# An antibody Fv against a YheE family protein

The binder covered one face of a helix near the C-terminus of the target, a YheE family protein from the Terrabacteria group, together with the target's N-terminus and nearby loops. This surface mixes acidic side chains with greasy and aromatic ones. Nothing here was measured: the structures and the effects on binding all came from computational prediction.

Target sequence: MIQHFNYKPLYANAQLPGWRLQFFYERQRYEAEYEKDGSIKWLTAPPSNEQKVKEMIHELMLFHVYE

Starting Fv: VH: QVQLQQPGTELVNPGASLKMSCKTSGYEIAGFFMHWVKQTPGQGLEWIGAILPLLGHISYSQKFKGKATLTTDTSSSTAYMQLSSLTSEDSAVYYCARSSFRGLAYWGQGTSVTVSS VL: QIVLTQSPSSLAVSVGEKVTLSCKSSQSVLLSKRDINGLAWYQQKSGRSPKLLLHWGSTRDSGVPDRFTGSGSGTDFTLTISSVKAEDLAVYYCQQRKSTLVTFGGGTKLEIK

Predicted starting complex, target first:
Amino acid sequence: MIQHFNYKPLYANAQLPGWRLQFFYERQRYEAEYEKDGSIKWLTAPPSNEQKVKEMIHELMLFHVYE
Amino acid sequence: QVQLQQPGTELVNPGASLKMSCKTSGYEIAGFFMHWVKQTPGQGLEWIGAILPLLGHISYSQKFKGKATLTTDTSSSTAYMQLSSLTSEDSAVYYCARSSFRGLAYWGQGTSVTVSS
Amino acid sequence: QIVLTQSPSSLAVSVGEKVTLSCKSSQSVLLSKRDINGLAWYQQKSGRSPKLLLHWGSTRDSGVPDRFTGSGSGTDFTLTISSVKAEDLAVYYCQQRKSTLVTFGGGTKLEIK
Repeated sequence: MIQHFNYKPLYANAQLPGWRLQFFYERQRYEAEYEKDGSIKWLTAPPSNEQKVKEMIHELMLFHVYE
Repeated sequence: QVQLQQPGTELVNPGASLKMSCKTSGYEIAGFFMHWVKQTPGQGLEWIGAILPLLGHISYSQKFKGKATLTTDTSSSTAYMQLSSLTSEDSAVYYCARSSFRGLAYWGQGTSVTVSS
Repeated sequence: QIVLTQSPSSLAVSVGEKVTLSCKSSQSVLLSKRDINGLAWYQQKSGRSPKLLLHWGSTRDSGVPDRFTGSGSGTDFTLTISSVKAEDLAVYYCQQRKSTLVTFGGGTKLEIK
């Protein structure tokens, strides 16, 4: 379960895509950048269940980044 | 393997409420939108609403505000939709469908609801 | 609310024919931040749940045959079946995902002669 999911724009201009993500998953803290093309760039080591966590991140970001 | 399991049929009295279930497996229910879709026999698909438990997001089609209530029970991996004040116009097949980045990729088999007269 | 209008409402064709199905949106479904269209296509066979065919306008879902192609942008979209097979008998729906308020088109029923 992802917990304490938080996102912030990377740029002062909110019209530019790009977000900093912070969250916990299985008691580990993760930090990543969510790019314009939907790619996820890990700033910490990626989780062992990387694909499963990426799918959840895409859902959490879906309407926040596409509106 | 993602699976969504719905009861096959429900027969209910007019004026009653019905809470139908969508039991999930193969993924973490709190992290994905669960959508609900109505299909009247011989008619198209009609979106009811969606819920994303982790963010507390719930949205409804305007037509279904006050009619449908969406909830989840994360501990049992089950999504619920309650329909209130049932009439014959509520007789339909109701689907749950899990969102993915690409679309509504996983669907339950549907619950056929008949509101008896 | 974004209204999706599908045409024709039904058609019957022979195996091997090319079929083009239309979906027109009352508003653009282009998500300008990603330059992608929030439009999906579903196939529903009688007595079955809908199945995702195409997403983001033109991308085939896993396992969908390449005879199914999507095209269009903004408000006008098409689903093309290049050589229809008997198993393609179904109703086809478009769906927009431009916003959190999802809508479906009315469907196109494809029959096989």

Binder residues carry the prefix HC (heavy chain) or LC (light chain), and residues without a prefix belong to the target. Numbering is sequential along each chain and follows no antibody scheme.

In the starting model, the HC loops lay along the helix from Lys52 to Phe63 and reached Met1, Ile2 and Tyr25, while the LC met Lys36, Asp37, Phe63 and Tyr66. Each variant was built on and compared with the parent, meaning the best design up to that point.

## 1. HC F32L + HC L54I

HC Phe32, in CDR-H1, rested against Glu55, Met56 and Glu59 on the helix, and HC Leu54, in CDR-H2, touched Ile2 and Leu60. The variant was a poorer predicted binder and was dropped.

It could not be placed on the target with confidence, so its contacts were unknown. Leucine may have covered less helix than the ring, or isoleucine's branch near the backbone may have fitted badly. The two effects could not be separated.

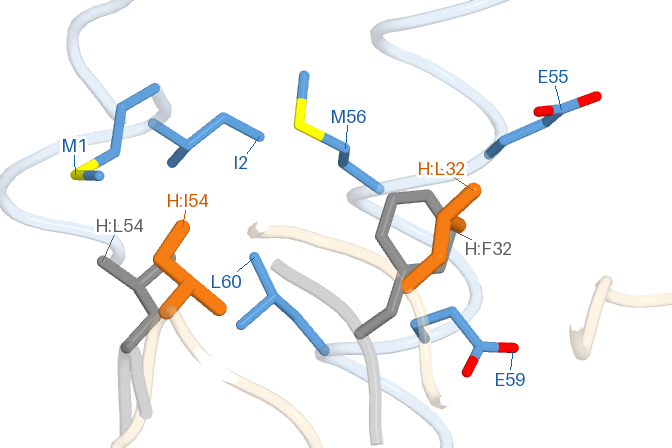
HC F32L + HC L54I near Met1, Ile2, Glu55, Met56, Glu59 and Leu60, with old side chains in gray, new ones in orange and target residues in blue. The close-ups each come from a single predicted structure, whose polar contacts are dashed; the discussion ignores those that don't recur across predictions.

## 2. LC L31V

LC Leu31, in CDR-L1, leaned on Tyr66 in the target's tail. Shortening it to valine was predicted to be neutral, and the parent stayed.

Valine still reached Tyr66, which suggested that either aliphatic side chain could supply this contact.

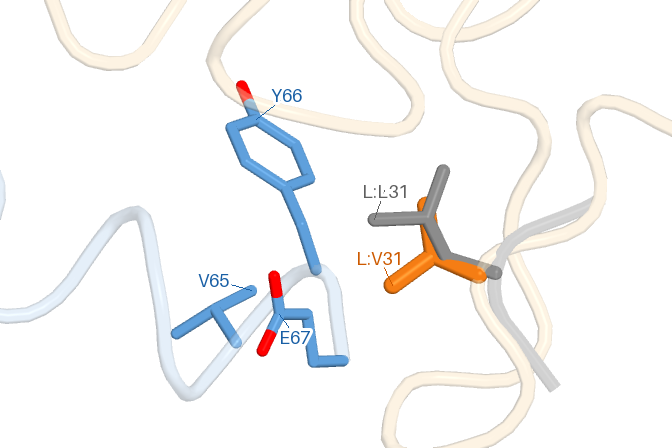
LC L31V beside Val65, Tyr66 and Glu67.

## 3. HC L52F

HC Leu52, in CDR-H2, only grazed Glu59 and Leu60. Phenylalanine here gave a better predicted binder, which became the parent.

The ring settled against both residues, and HC Leu55 gained a contact with Phe63. The larger side chain probably filled space over the helix that leucine had left open. This apparently outweighed three losses: the contacts of HC Leu54 with Ile2 and of HC Phe101 with Tyr66, and the hydrogen bond from LC Arg34 to the Asp37 backbone.

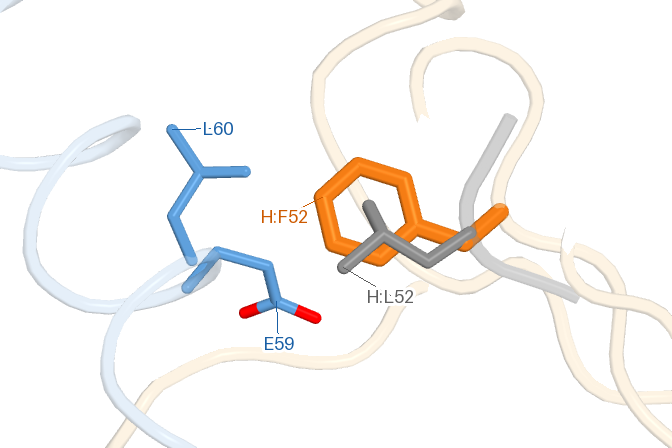
HC L52F beside Glu59 and Leu60.

## 4. HC S100N

HC Ser100, in CDR-H3, lay at the fringe of Glu59 and Leu62. Its replacement by asparagine was predicted to be deleterious and was not kept.

Asparagine made the same faint contacts, so the interface offered no explanation. The loop may simply have accommodated a small residue more easily.

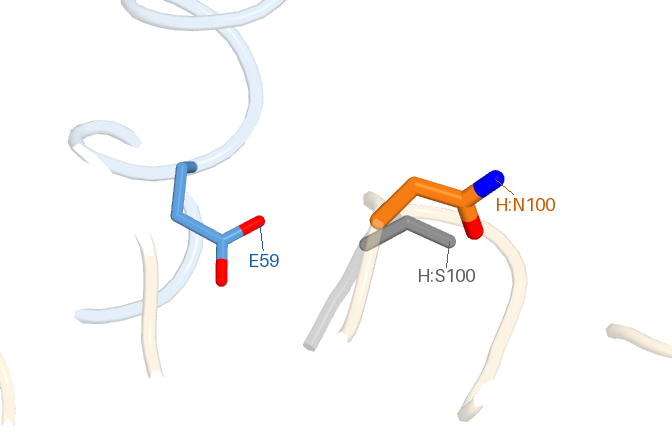
HC S100N beside Glu59.

## 5. LC I36V

LC Ile36, in CDR-L1, had no consistent contact with the target. With valine, the variant was neither a better nor a poorer predicted binder, and isoleucine was retained.

Valine also stayed clear of the target, although LC Arg34 lost its contact with Val65. Removing one methyl group outside the interface seemed to matter little.

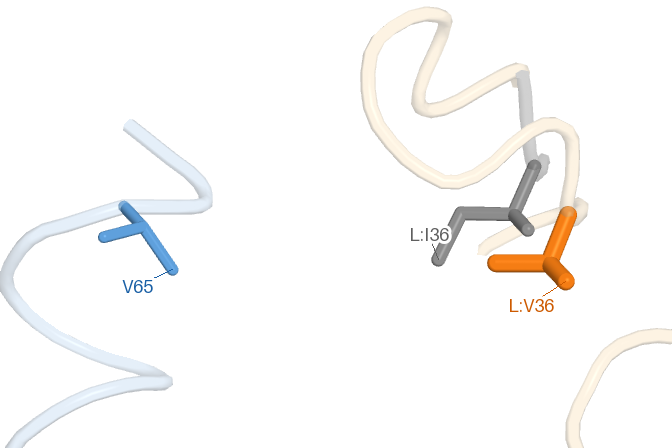
LC I36V with Val65 of the target.

## 6. HC A30V

HC Ala30, in CDR-H1, sat against Met1. The replacement was predicted to be neutral and was not carried forward.

Valine kept the Met1 contact, and HC Phe52 picked up Phe63. There was evidently room for more hydrocarbon here, but no clear reward for it.

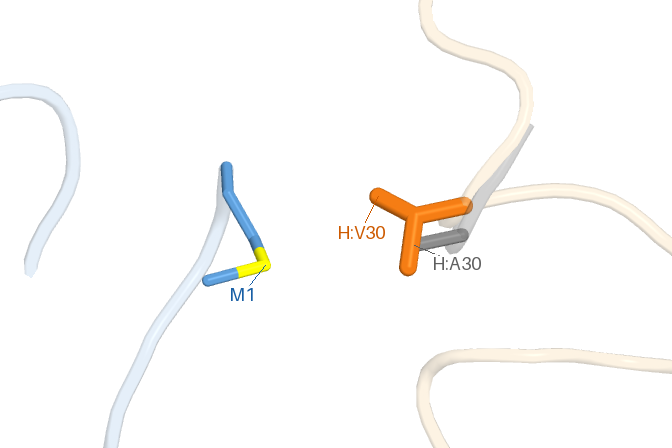
HC A30V beside Met1.

## 7. HC Y27R + HC F32I

Both positions lay in CDR-H1, where HC Tyr27 made no lasting target contact and HC Phe32 covered Glu55, Met56 and Glu59. This pair produced a far poorer predicted binder and was discarded.

No reliable binding arrangement emerged. As in variant 1, that coincided with losing the HC Phe32 ring, which suggested that it was an anchor. However, neither variant changed it alone, and arginine at HC position 27 could have disturbed the loop's shape.

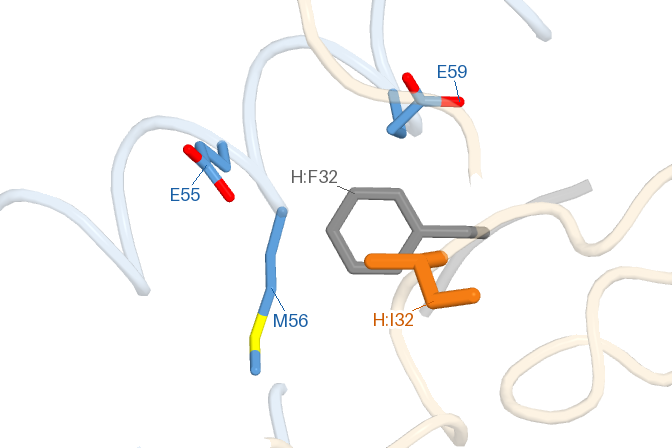
HC F32I beside Glu55, Met56 and Glu59.

## 8. HC G31D

HC Gly31, in CDR-H1, brushed Met1, Met56 and Glu59. Aspartate was predicted to be deleterious, so glycine remained.

The new side chain pressed on Met56, while HC Glu28 lost its packing against both methionines. Aspartate probably crowded the loop, and its negative charge was a doubtful match for a greasy patch next to Glu59.

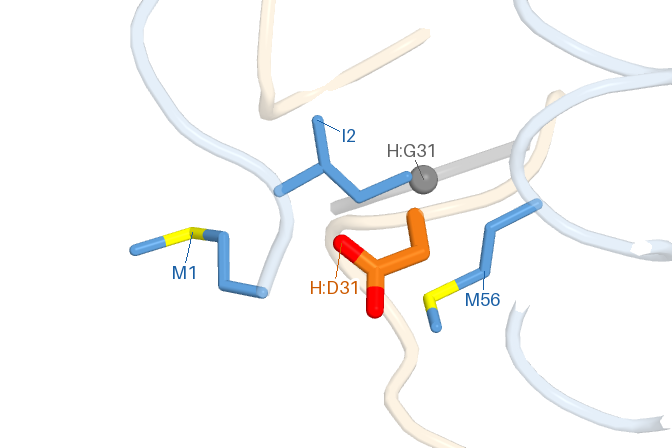
HC G31D beside Met1, Ile2 and Met56.

## 9. HC L54P + LC K33R

In this parent, HC Leu54 contacted Met1 and Leu60, and LC Lys33, in CDR-L1, skimmed Ala14, Gln15, Trp19 and Glu67. Together the replacements made a poorer predicted binder, and neither was kept.

Arginine formed a hydrogen bond to the Ala14 backbone, but proline hardly reached Leu60, and HC Leu55 lost that residue too. Weaker hydrophobic cover by CDR-H2 was the likelier cause, although neither replacement was tried alone.

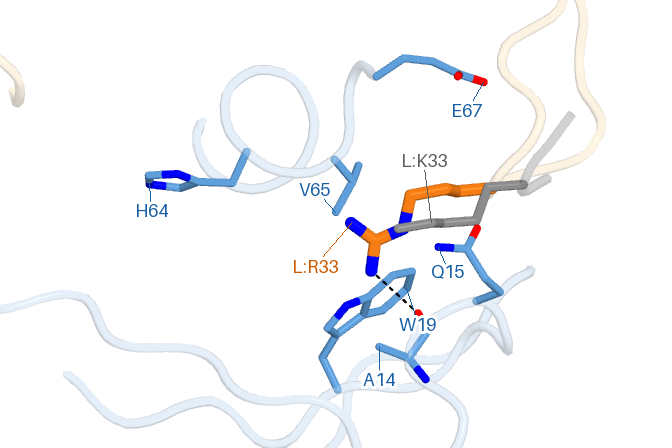
LC K33R among Ala14, Gln15, Trp19, His64, Val65 and Glu67.

## 10. LC R97V

LC Arg97, in CDR-L3, made only light contact with Leu62 and Tyr66. Valine was predicted to be deleterious, and the parent was unchanged.

LC Val97 lay against Tyr66 and hydrogen-bonded to it through its own backbone, so the contacts did not account for the result. Arginine's length or charge may have helped in less direct ways.

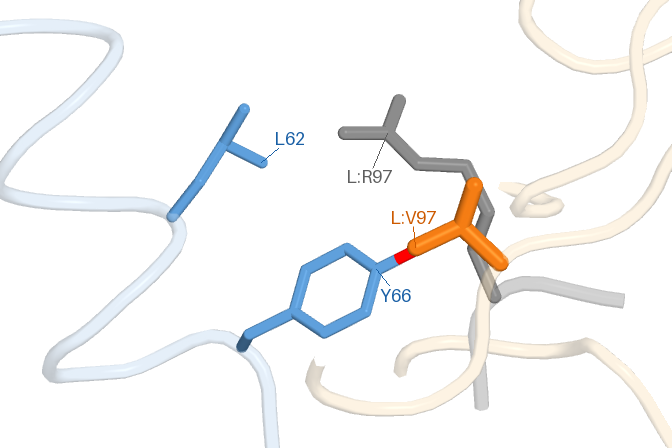
LC R97V beside Leu62 and Tyr66.

## 11. LC S99D

LC Ser99, also in CDR-L3, just reached Tyr66. The predicted effect of aspartate was neutral, and serine was left in place.

Aspartate grazed Phe63 instead, and LC Arg97 gained a contact with Leu62. The position was probably peripheral enough to tolerate a charge.

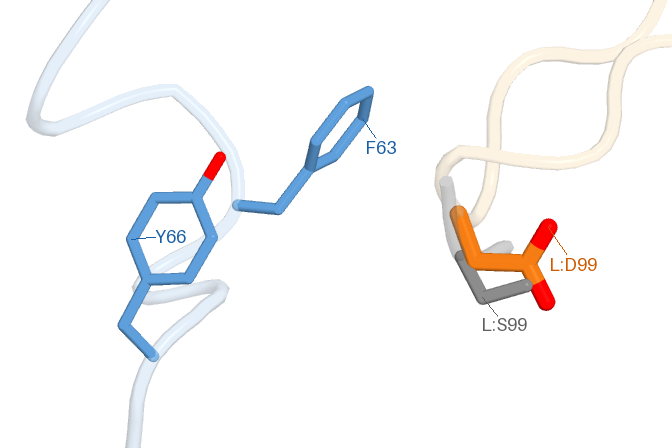
LC S99D near Phe63 and Tyr66.

## 12. HC H57N + HC S100R

HC His57, in CDR-H2, rested on Phe63, while HC Ser100 had its faint contacts with Glu59 and Leu62. The combination was a poorer predicted binder and was set aside.

HC Asn57 still touched Phe63. HC Arg100 and HC Arg98 both formed salt bridges with Glu55, and HC Arg102 reached Leu62 and Tyr66, but HC Phe33 lost its packing on Glu59. A large residue at HC position 100 may have shifted the loops, though the histidine replacement could also have contributed.

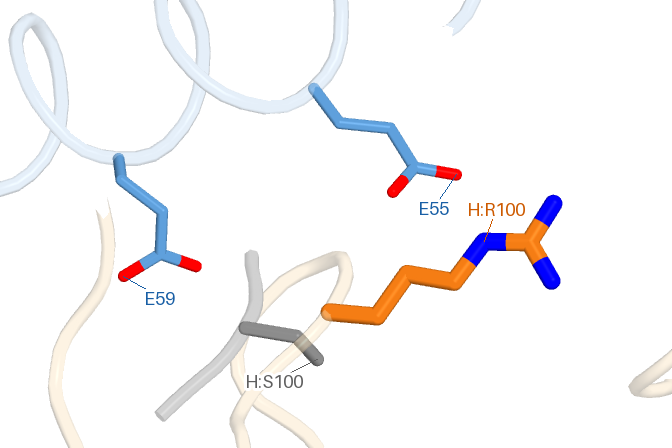
HC S100R beside Glu55 and Glu59.

## 13. HC A30S + HC S100F

HC Ala30 touched Met1, and HC Ser100 bordered Glu59 and Leu62. This pair was predicted to be deleterious and went no further.

HC Ser30 nearly lost Met1, HC Phe100 leaned on Glu55, and HC Phe33 again stopped packing on Glu59. Amide, charged and aromatic residues at HC position 100 had now all appeared in poorer predicted binders, pointing to size as the shared problem. Only asparagine had been tested alone, however.

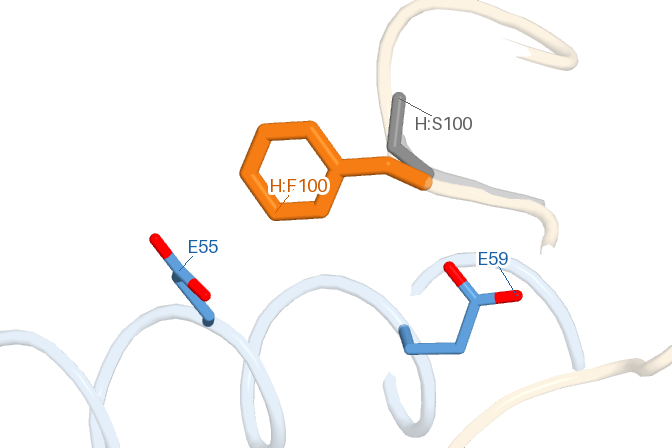
HC S100F beside Glu55 and Glu59.

## 14. HC E28Y

HC Glu28, in CDR-H1, hydrogen-bonded to Tyr25 and the Met1 backbone and lay against Met1 and Met56. Tyrosine yielded a poorer predicted binder, so glutamate was kept.

Only the packing on Met1 survived. A carboxylate can accept several hydrogen bonds at once, and the bulky phenol apparently could not reproduce that arrangement.

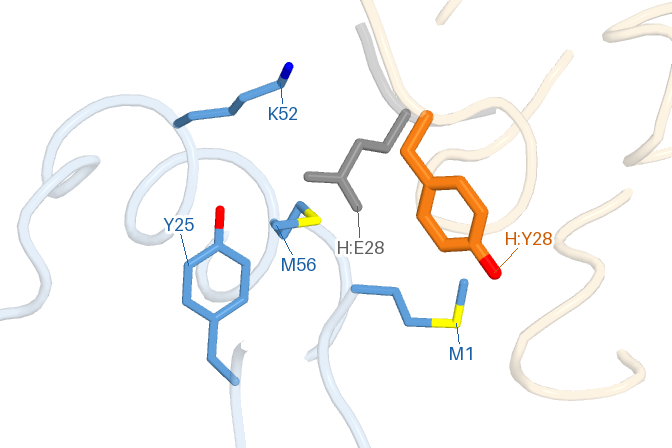
HC E28Y among Met1, Tyr25, Lys52 and Met56.

## 15. LC R34M + LC T100W

LC Arg34, in CDR-L1, hydrogen-bonded to the Lys36 backbone and touched Val65. LC Thr100, in CDR-L3, contacted Phe63 and Tyr66. The two replacements were predicted to be beneficial together, and both entered the parent.

Methionine gave up the hydrogen bond and nestled against Trp19 and Lys36. Tryptophan touched only Phe63, and HC Phe33 lost its packing on Glu59, showing that this loss could be tolerated. Nonpolar side chains may have suited these aromatic neighbors, but neither replacement could be credited individually.

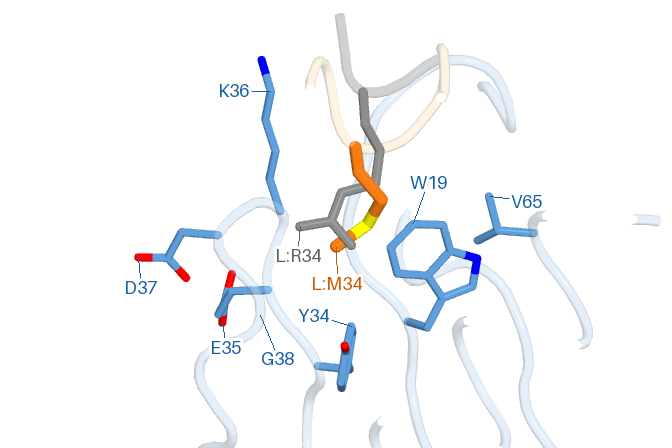
LC R34M near Trp19, the stretch from Tyr34 to Gly38, and Val65.

## 16. HC S99G

HC Ser99, in CDR-H3, donated a hydrogen bond to Glu59. The glycine variant was a better predicted binder and became the parent.

Glycine scarcely touched Glu59, but the backbone of neighboring HC Ser100 now hydrogen-bonded to it. LC Leu31 also gained Glu67, and LC Lys33 settled against Gln15. Removing the side chain probably let the loop adjust and present its backbone to the glutamate.

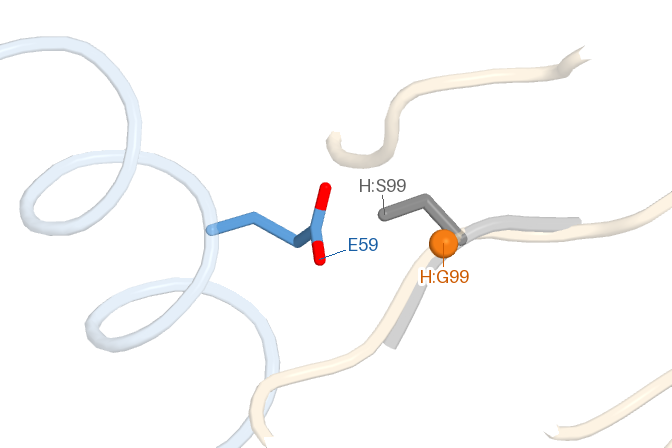
HC S99G beside Glu59.

## The resulting design

Variant 16 was the best overall, carrying HC L52F + HC S99G + LC R34M + LC T100W. It was a far better predicted binder than the starting Fv, and its interface was modelled with confidence.

Final Fv: VH: QVQLQQPGTELVNPGASLKMSCKTSGYEIAGFFMHWVKQTPGQGLEWIGAIFPLLGHISYSQKFKGKATLTTDTSSSTAYMQLSSLTSEDSAVYYCARGSFRGLAYWGQGTSVTVSS VL: QIVLTQSPSSLAVSVGEKVTLSCKSSQSVLLSKMDINGLAWYQQKSGRSPKLLLHWGSTRDSGVPDRFTGSGSGTDFTLTISSVKAEDLAVYYCQQRKSWLVTFGGGTKLEIK

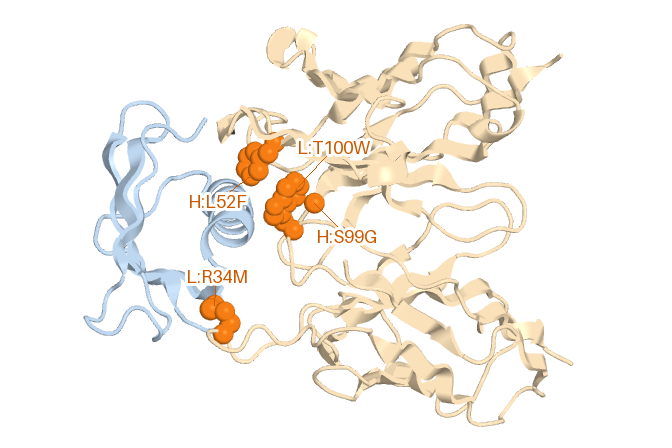
The whole final complex, with the target in pale blue, the binder in pale orange and side chains that differ from the start as orange spheres.

## What the predictions favored

On the helix, the predictions favored aromatic and aliphatic cover. HC Phe32 lay over Glu55, Met56 and Glu59, HC Phe52 over Glu59 and Leu60, and HC Phe101 over His58, Leu62 and Tyr66. HC Leu54 and HC Leu55 covered Leu60, while HC Phe33, HC Leu55 and HC His57 gathered around Phe63.

The favored polar contacts were specific. Glu59 took backbone hydrogen bonds from HC Phe33 and HC Ser100, best supported by small residues at HC positions 99 and 100. Met1 and Tyr25 called for the carboxylate of HC Glu28, and Glu55 paired with HC Arg98.

On the LC side, the models favored an aliphatic residue at position 31 against Tyr66, arginine at 97 by Leu62, and methionine at 34 against Trp19, Lys36 and Tyr66. The methionine was supported only in combination with LC Trp100.

The predictions argued against aspartate at HC position 31, tyrosine at HC 28, larger residues at HC 100 and valine at LC 97. Less directly, they warned against replacing HC Phe32 or HC Leu54. An added salt bridge or hydrogen bond did not by itself mark a better predicted binder.